Scientist: The starting design is an antibody Fv against DNA-damage-inducible protein I from Enterobacterales, with residues numbered sequentially along each chain.

The target sequence is MRVEILFSKQSKVSDSLFPILEHELRKKIIPDYPDMQFRIGFSSMNSIQVTGVKDETKHDHIMELIQNVWEDDAWLQTDEEGS

The starting design is VH: QITLKESGPTLVKPTQTLTLTCTFSGFSIRNILIEVSWIRQPPGKALEWLASIWIPGITDNNPSLKSRLTVTKDTSKNQVVLTMTNMDPVDTATYYCARVRMSDDGVDGIDIWGQGTLVTVSS VL: DIQMTQSPSSLSTSVGDRVTITCRASQDISNYLAWYQQKPGKAPKLLIYAASSLQSGVASRFSGSGSGTDFTFTISSLQPEDVATYFCQQLDSFPWTFGQGTKLEIK

How does it sit on the target?

Colleague: Every structure and binding verdict here comes from computation, not experiment. VH makes most of the contact. Its I32, W54 and I55 cover a hydrophobic patch that includes target F7, I48 and W70, while VH E35 and D60 hydrogen-bond to target N46. CDR-H3 runs along target M45 to Q49, and VL adds contacts around target S8, Q10, S44 and M45.

Scientist: In CDR-H3, VH D104 rests against target Q49 and hydrogen-bonds to it through its own backbone. Does D104I tend to improve or spoil binding?

Colleague: It tends to spoil predicted binding. The variant has no reliable modelled placement, so contacts cannot explain the loss. A branched, hydrophobic side chain may suit this part of the loop poorly.

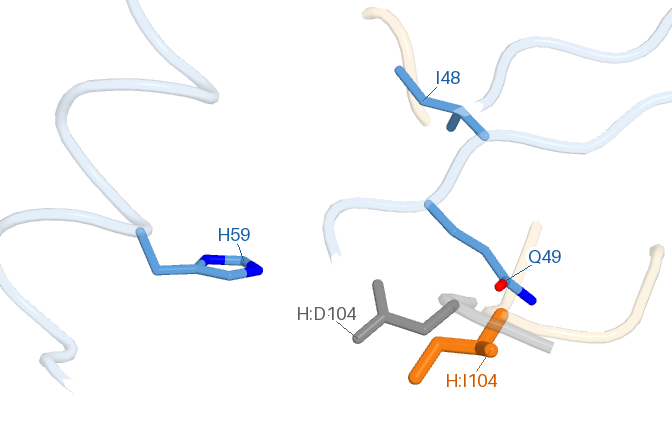
VH D104I is shown with the old side chain in gray, the new one in orange, and target I48, Q49 and H59 in blue. These views use one predicted model apiece and draw its polar contacts as dashes; the text follows the consensus of the predictions, so the two can differ.

Scientist: Next door, VH S103 only grazes target I48. Is S103G a good or bad idea?

Colleague: Neither, really. Predicted binding holds steady. Glycine grazes the same residue, which suggests that the serine hydroxyl contributes little.

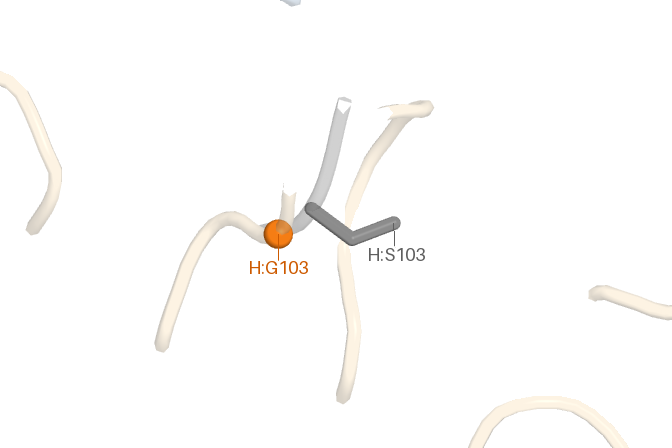
VH S103G is shown with no target residue near enough to draw.

Scientist: VH G106 makes only faint contact with target M45 and S47. Does G106W strengthen binding?

Colleague: No, computed binding stays about the same. Tryptophan does settle against both residues. Elsewhere, VH I32 packs against target Q67, VL W96 meets target M45, and the VH D105 backbone bonds to target Q49. Those extra contacts bring no clear benefit, so the baseline keeps glycine.

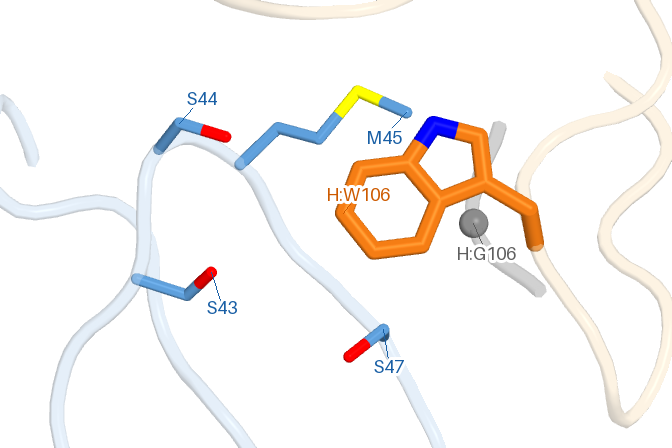
VH G106W is shown beside target S43, S44, M45 and S47.

Scientist: In CDR-H2, VH D60 lies against target S11 and hydrogen-bonds to its backbone and to target N46. Give me a call on D60H: keep, cut, or indifferent?

Colleague: Cut; predicted binding worsens. There is no dependable pose to inspect, but a rigid histidine ring may be unable to reproduce aspartate's hydrogen bonds in this polar spot.

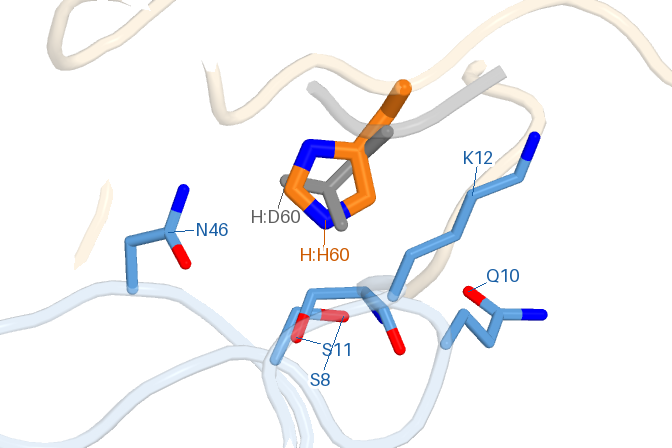
VH D60H is shown among target S8, Q10, S11, K12 and N46.

Scientist: Back at VH D104, with its packing and backbone bond to target Q49, does D104G tend to help or hurt?

Colleague: It seems to do neither in the predictions. Glycine loses the packing but retains the backbone bond. The aspartate side chain therefore looks dispensable here, and isoleucine's trouble probably comes from what it adds.

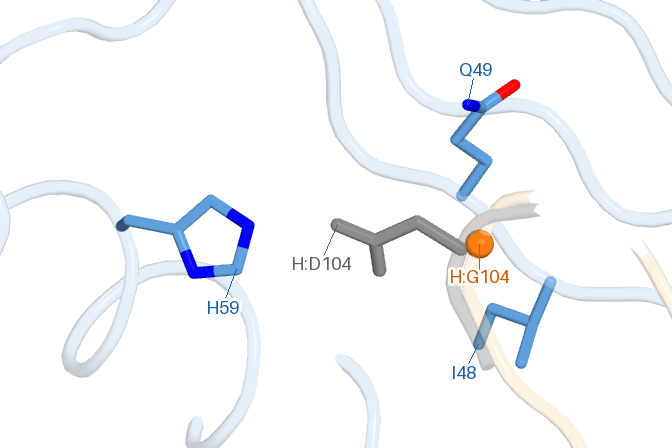
VH D104G is shown with target I48, Q49 and H59.

Scientist: In CDR-L3, the backbone of VL D92 hydrogen-bonds to target S44. D92H: good idea or bad?

Colleague: Neither; modelled binding is about level. Histidine merely brushes target S44 and M45, and the bond is gone, so that bond probably carries little weight.

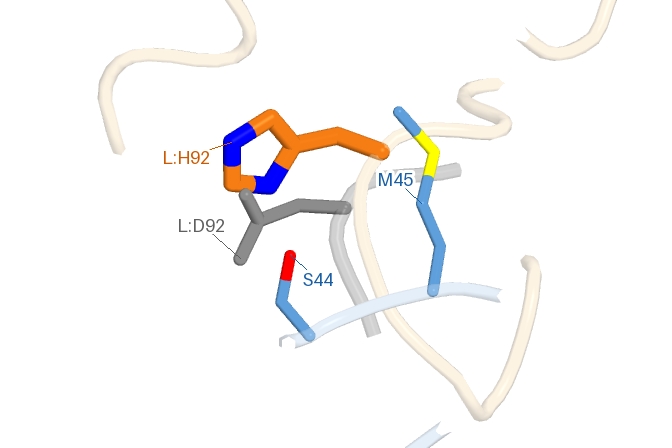
VL D92H is shown beside target S44 and M45.

Scientist: VH W54 in CDR-H2 nestles against target I5, F7, N46, I48 and W70. Does W54H strengthen binding?

Colleague: No, predicted binding gets far weaker, and no trustworthy pose emerges. The likely reason is that a smaller, more polar ring cannot cover the largely hydrophobic surface that tryptophan spans. The starting design remains the baseline.

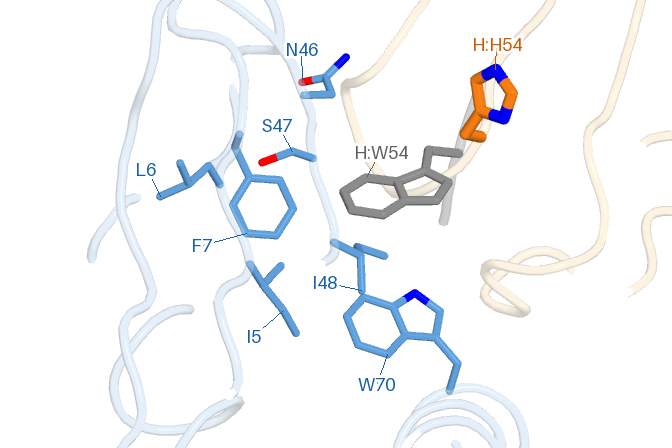
VH W54H is shown with target residues including I5, F7, N46, I48 and W70.

Scientist: VH E35 in CDR-H1 hydrogen-bonds to target N46. What is your call on E35Q: keep, cut, or indifferent?

Colleague: Keep; predicted binding improves, and this becomes the baseline. Glutamine preserves the bond and also packs against target N46. A neutral amide can both donate and accept hydrogen bonds, and it probably costs less to bury beside asparagine than a charged carboxylate does.

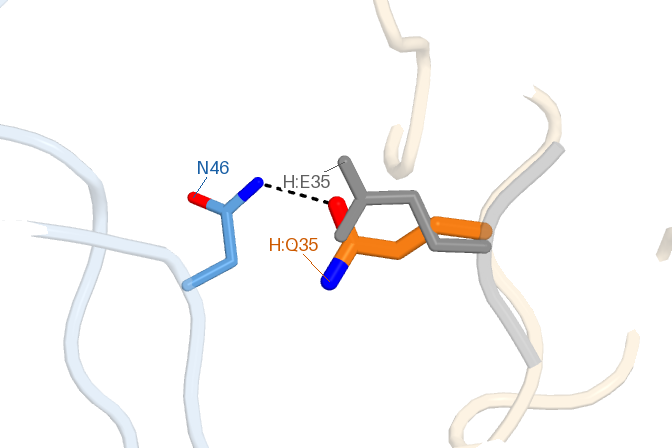
VH E35Q is shown next to target N46.

Scientist: In this baseline, VH I55 of CDR-H2 contacts target F7, W70 and L76. Could you tell me whether I55H tends to improve or spoil binding?

Colleague: It tends to improve computed binding, so it joins VH E35Q in the baseline. Histidine lies against target W70, W75 and L76, and hydrogen-bonds to target D73 and the W70 backbone. VH I58 also gains contact with target F7, and VH D60 bonds to the backbone of target S11. The site seems to suit a ring that can both pack and make polar contacts.

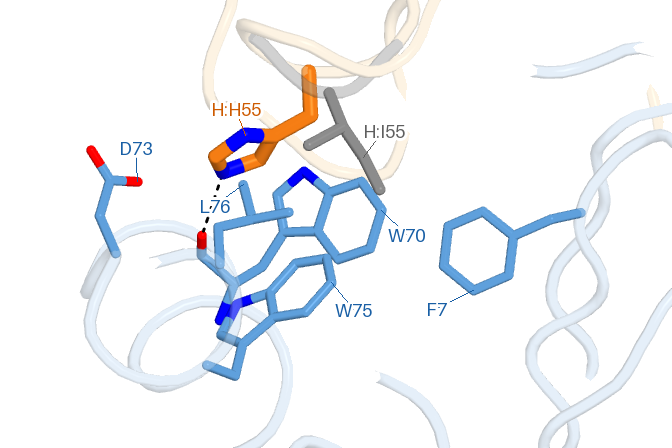
VH I55H is shown among target F7, W70, D73, W75 and L76.

Scientist: Further along that loop, VH T59 just skims target S11 and K12. Is T59V a good or bad idea?

Colleague: Neither, really. Expected binding holds steady. Valine has a similar shape and skims the same residues, so the hydroxyl appears unimportant. Threonine stays.

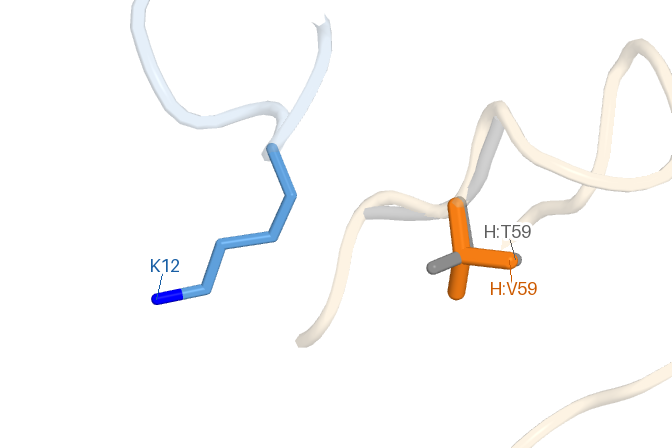
VH T59V is shown near target K12.

Scientist: VH N61, also in CDR-H2, bonds through its backbone to target Q10. Does N61V strengthen binding?

Colleague: No, predicted binding stays about the same, and the baseline is unchanged. The bond gives way to a glancing contact with target Q10, suggesting that it is not a major anchor.

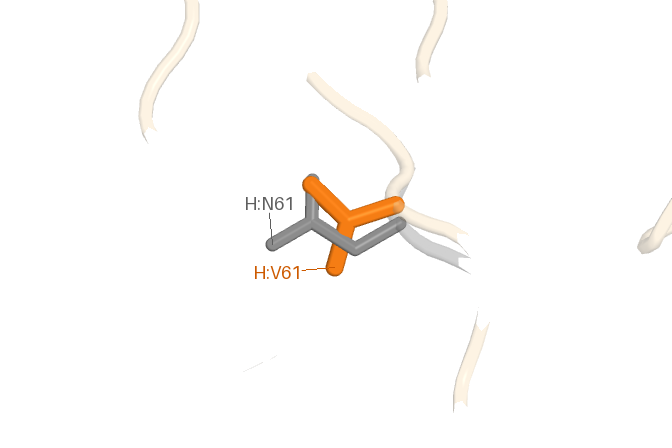
VH N61V is shown with no target residue close enough to include.

Scientist: In CDR-H3, VH D105 hardly reaches target I48 and Q49. D105G: keep, cut, or indifferent?

Colleague: Keep; modelled binding improves, and the mutation enters the baseline. Glycine forms a backbone-to-backbone hydrogen bond with target I48. VH D104 gains packing against target Q49 and a bond to the backbone of target V50, although VL D92 loses its bond to target S44. Glycine's small size and flexibility probably let the loop lie closer along the target strand.

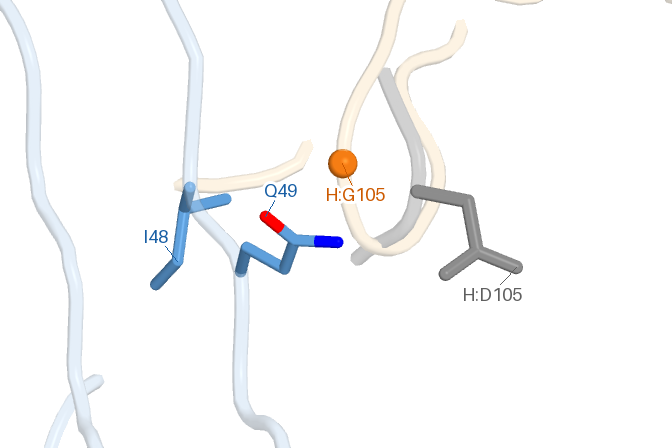
VH D105G is shown alongside target I48 and Q49.

Scientist: VH D60 now hydrogen-bonds to target S8 and N46 and rests on target S11. Does D60L tend to improve or spoil binding?

Colleague: It tends to spoil it in the predictions. Leucine touches target S8, Q10 and S11, but its side chain cannot hydrogen-bond. VH V107 also loses contact with target M45, and VL S93 and F94 lose their bonds to target S44. Hydrophobic packing seems a poor substitute for polar bonds here.

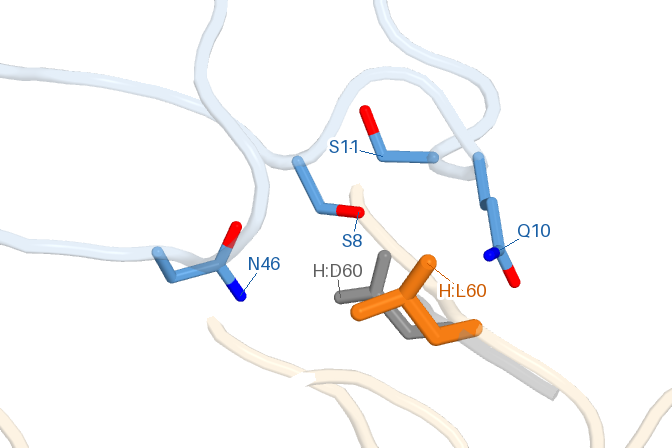
VH D60L is shown with target S8, Q10, S11 and N46.

Scientist: Take the same VH D60, bonded to target S8 and N46. Is D60Q a good or bad idea?

Colleague: Neither; computed binding holds steady, so aspartate stays. Glutamine packs against target S8 and bonds to target S11 and N46. New bonds link VH H55 to target W70 and VL F94 to target Q10. Against that, VH R30 loses its salt bridge to target D73, and VH I58 and V107 lose contact with target W75 and M45, respectively. Considering histidine and leucine too, I infer that this position needs well-placed hydrogen bonds more than a negative charge.

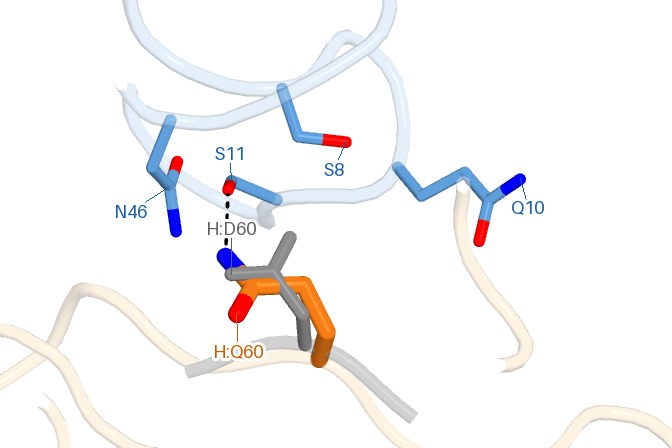
VH D60Q is shown amid target S8, Q10, S11 and N46.

Scientist: VH H55 sits against target W70, W75 and L76 and bonds to the backbone of target W70. Does H55P strengthen binding?

Colleague: No, predicted binding gets weaker. Proline makes only a bond from its backbone to target W70. Neighbouring VH P56 gains contact with target W70, D73 and W75, while VH I58 loses target W75. That rearrangement apparently cannot replace histidine's packing and polar contact.

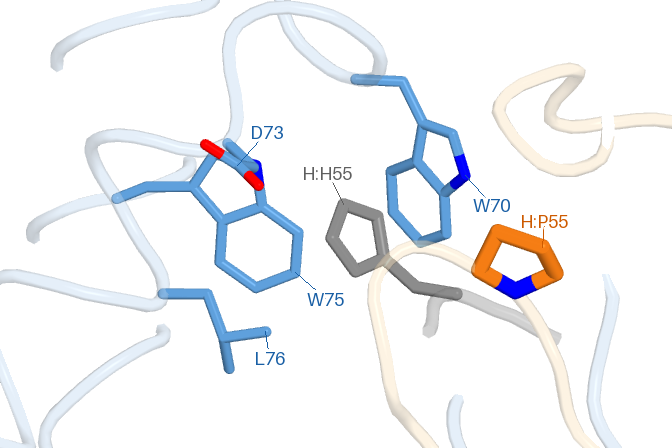
VH H55P is shown beside target W70, D73, W75 and L76.

Scientist: Which design comes out best overall?

Colleague: The one carrying VH E35Q/I55H/D105G, with VL unchanged. It is predicted to bind far better than the starting design, and its interface is modelled with confidence.

Its sequence is VH: QITLKESGPTLVKPTQTLTLTCTFSGFSIRNILIQVSWIRQPPGKALEWLASIWHPGITDNNPSLKSRLTVTKDTSKNQVVLTMTNMDPVDTATYYCARVRMSDGGVDGIDIWGQGTLVTVSS VL: DIQMTQSPSSLSTSVGDRVTITCRASQDISNYLAWYQQKPGKAPKLLIYAASSLQSGVASRFSGSGSGTDFTFTISSLQPEDVATYFCQQLDSFPWTFGQGTKLEIK

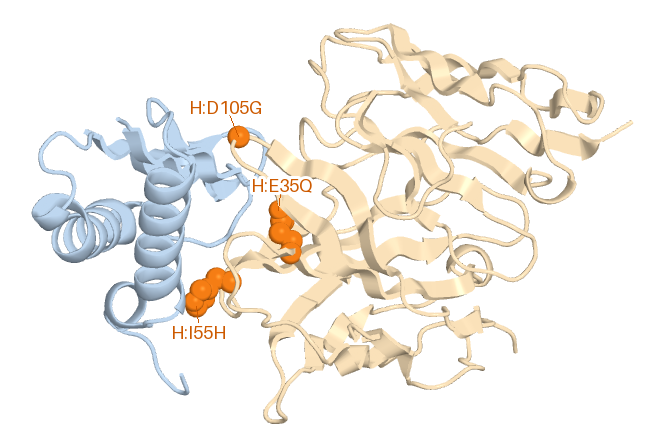
The whole final complex is shown with the target in pale blue, the binder in pale orange, and side chains that differ from the start as orange spheres.

Scientist: So what does this target want from a binder?

Colleague: The predictions favor a large aromatic at VH 54, where tryptophan covers target I5, F7 and W70. Beside it, at VH 55, they favor histidine, which both packs and hydrogen-bonds around target W70. Target N46 is best met by polar partners: neutral glutamine at VH 35, and aspartate or glutamine at VH 60. In CDR-H3, they favor glycine at VH 105, pairing with the backbone of target I48. VH R30, I32 and L33 and VL S93, F94 and W96 also line the modelled interface, though no variant tests them.

The mutations to avoid, by these predictions, are histidine at VH 54, proline at VH 55, leucine or histidine at VH 60, and isoleucine at VH 104. Changes at VH 59, 61 and 103 or VL 92 make little computed difference, and tryptophan at VH 106 suggests that adding contact is not enough on its own.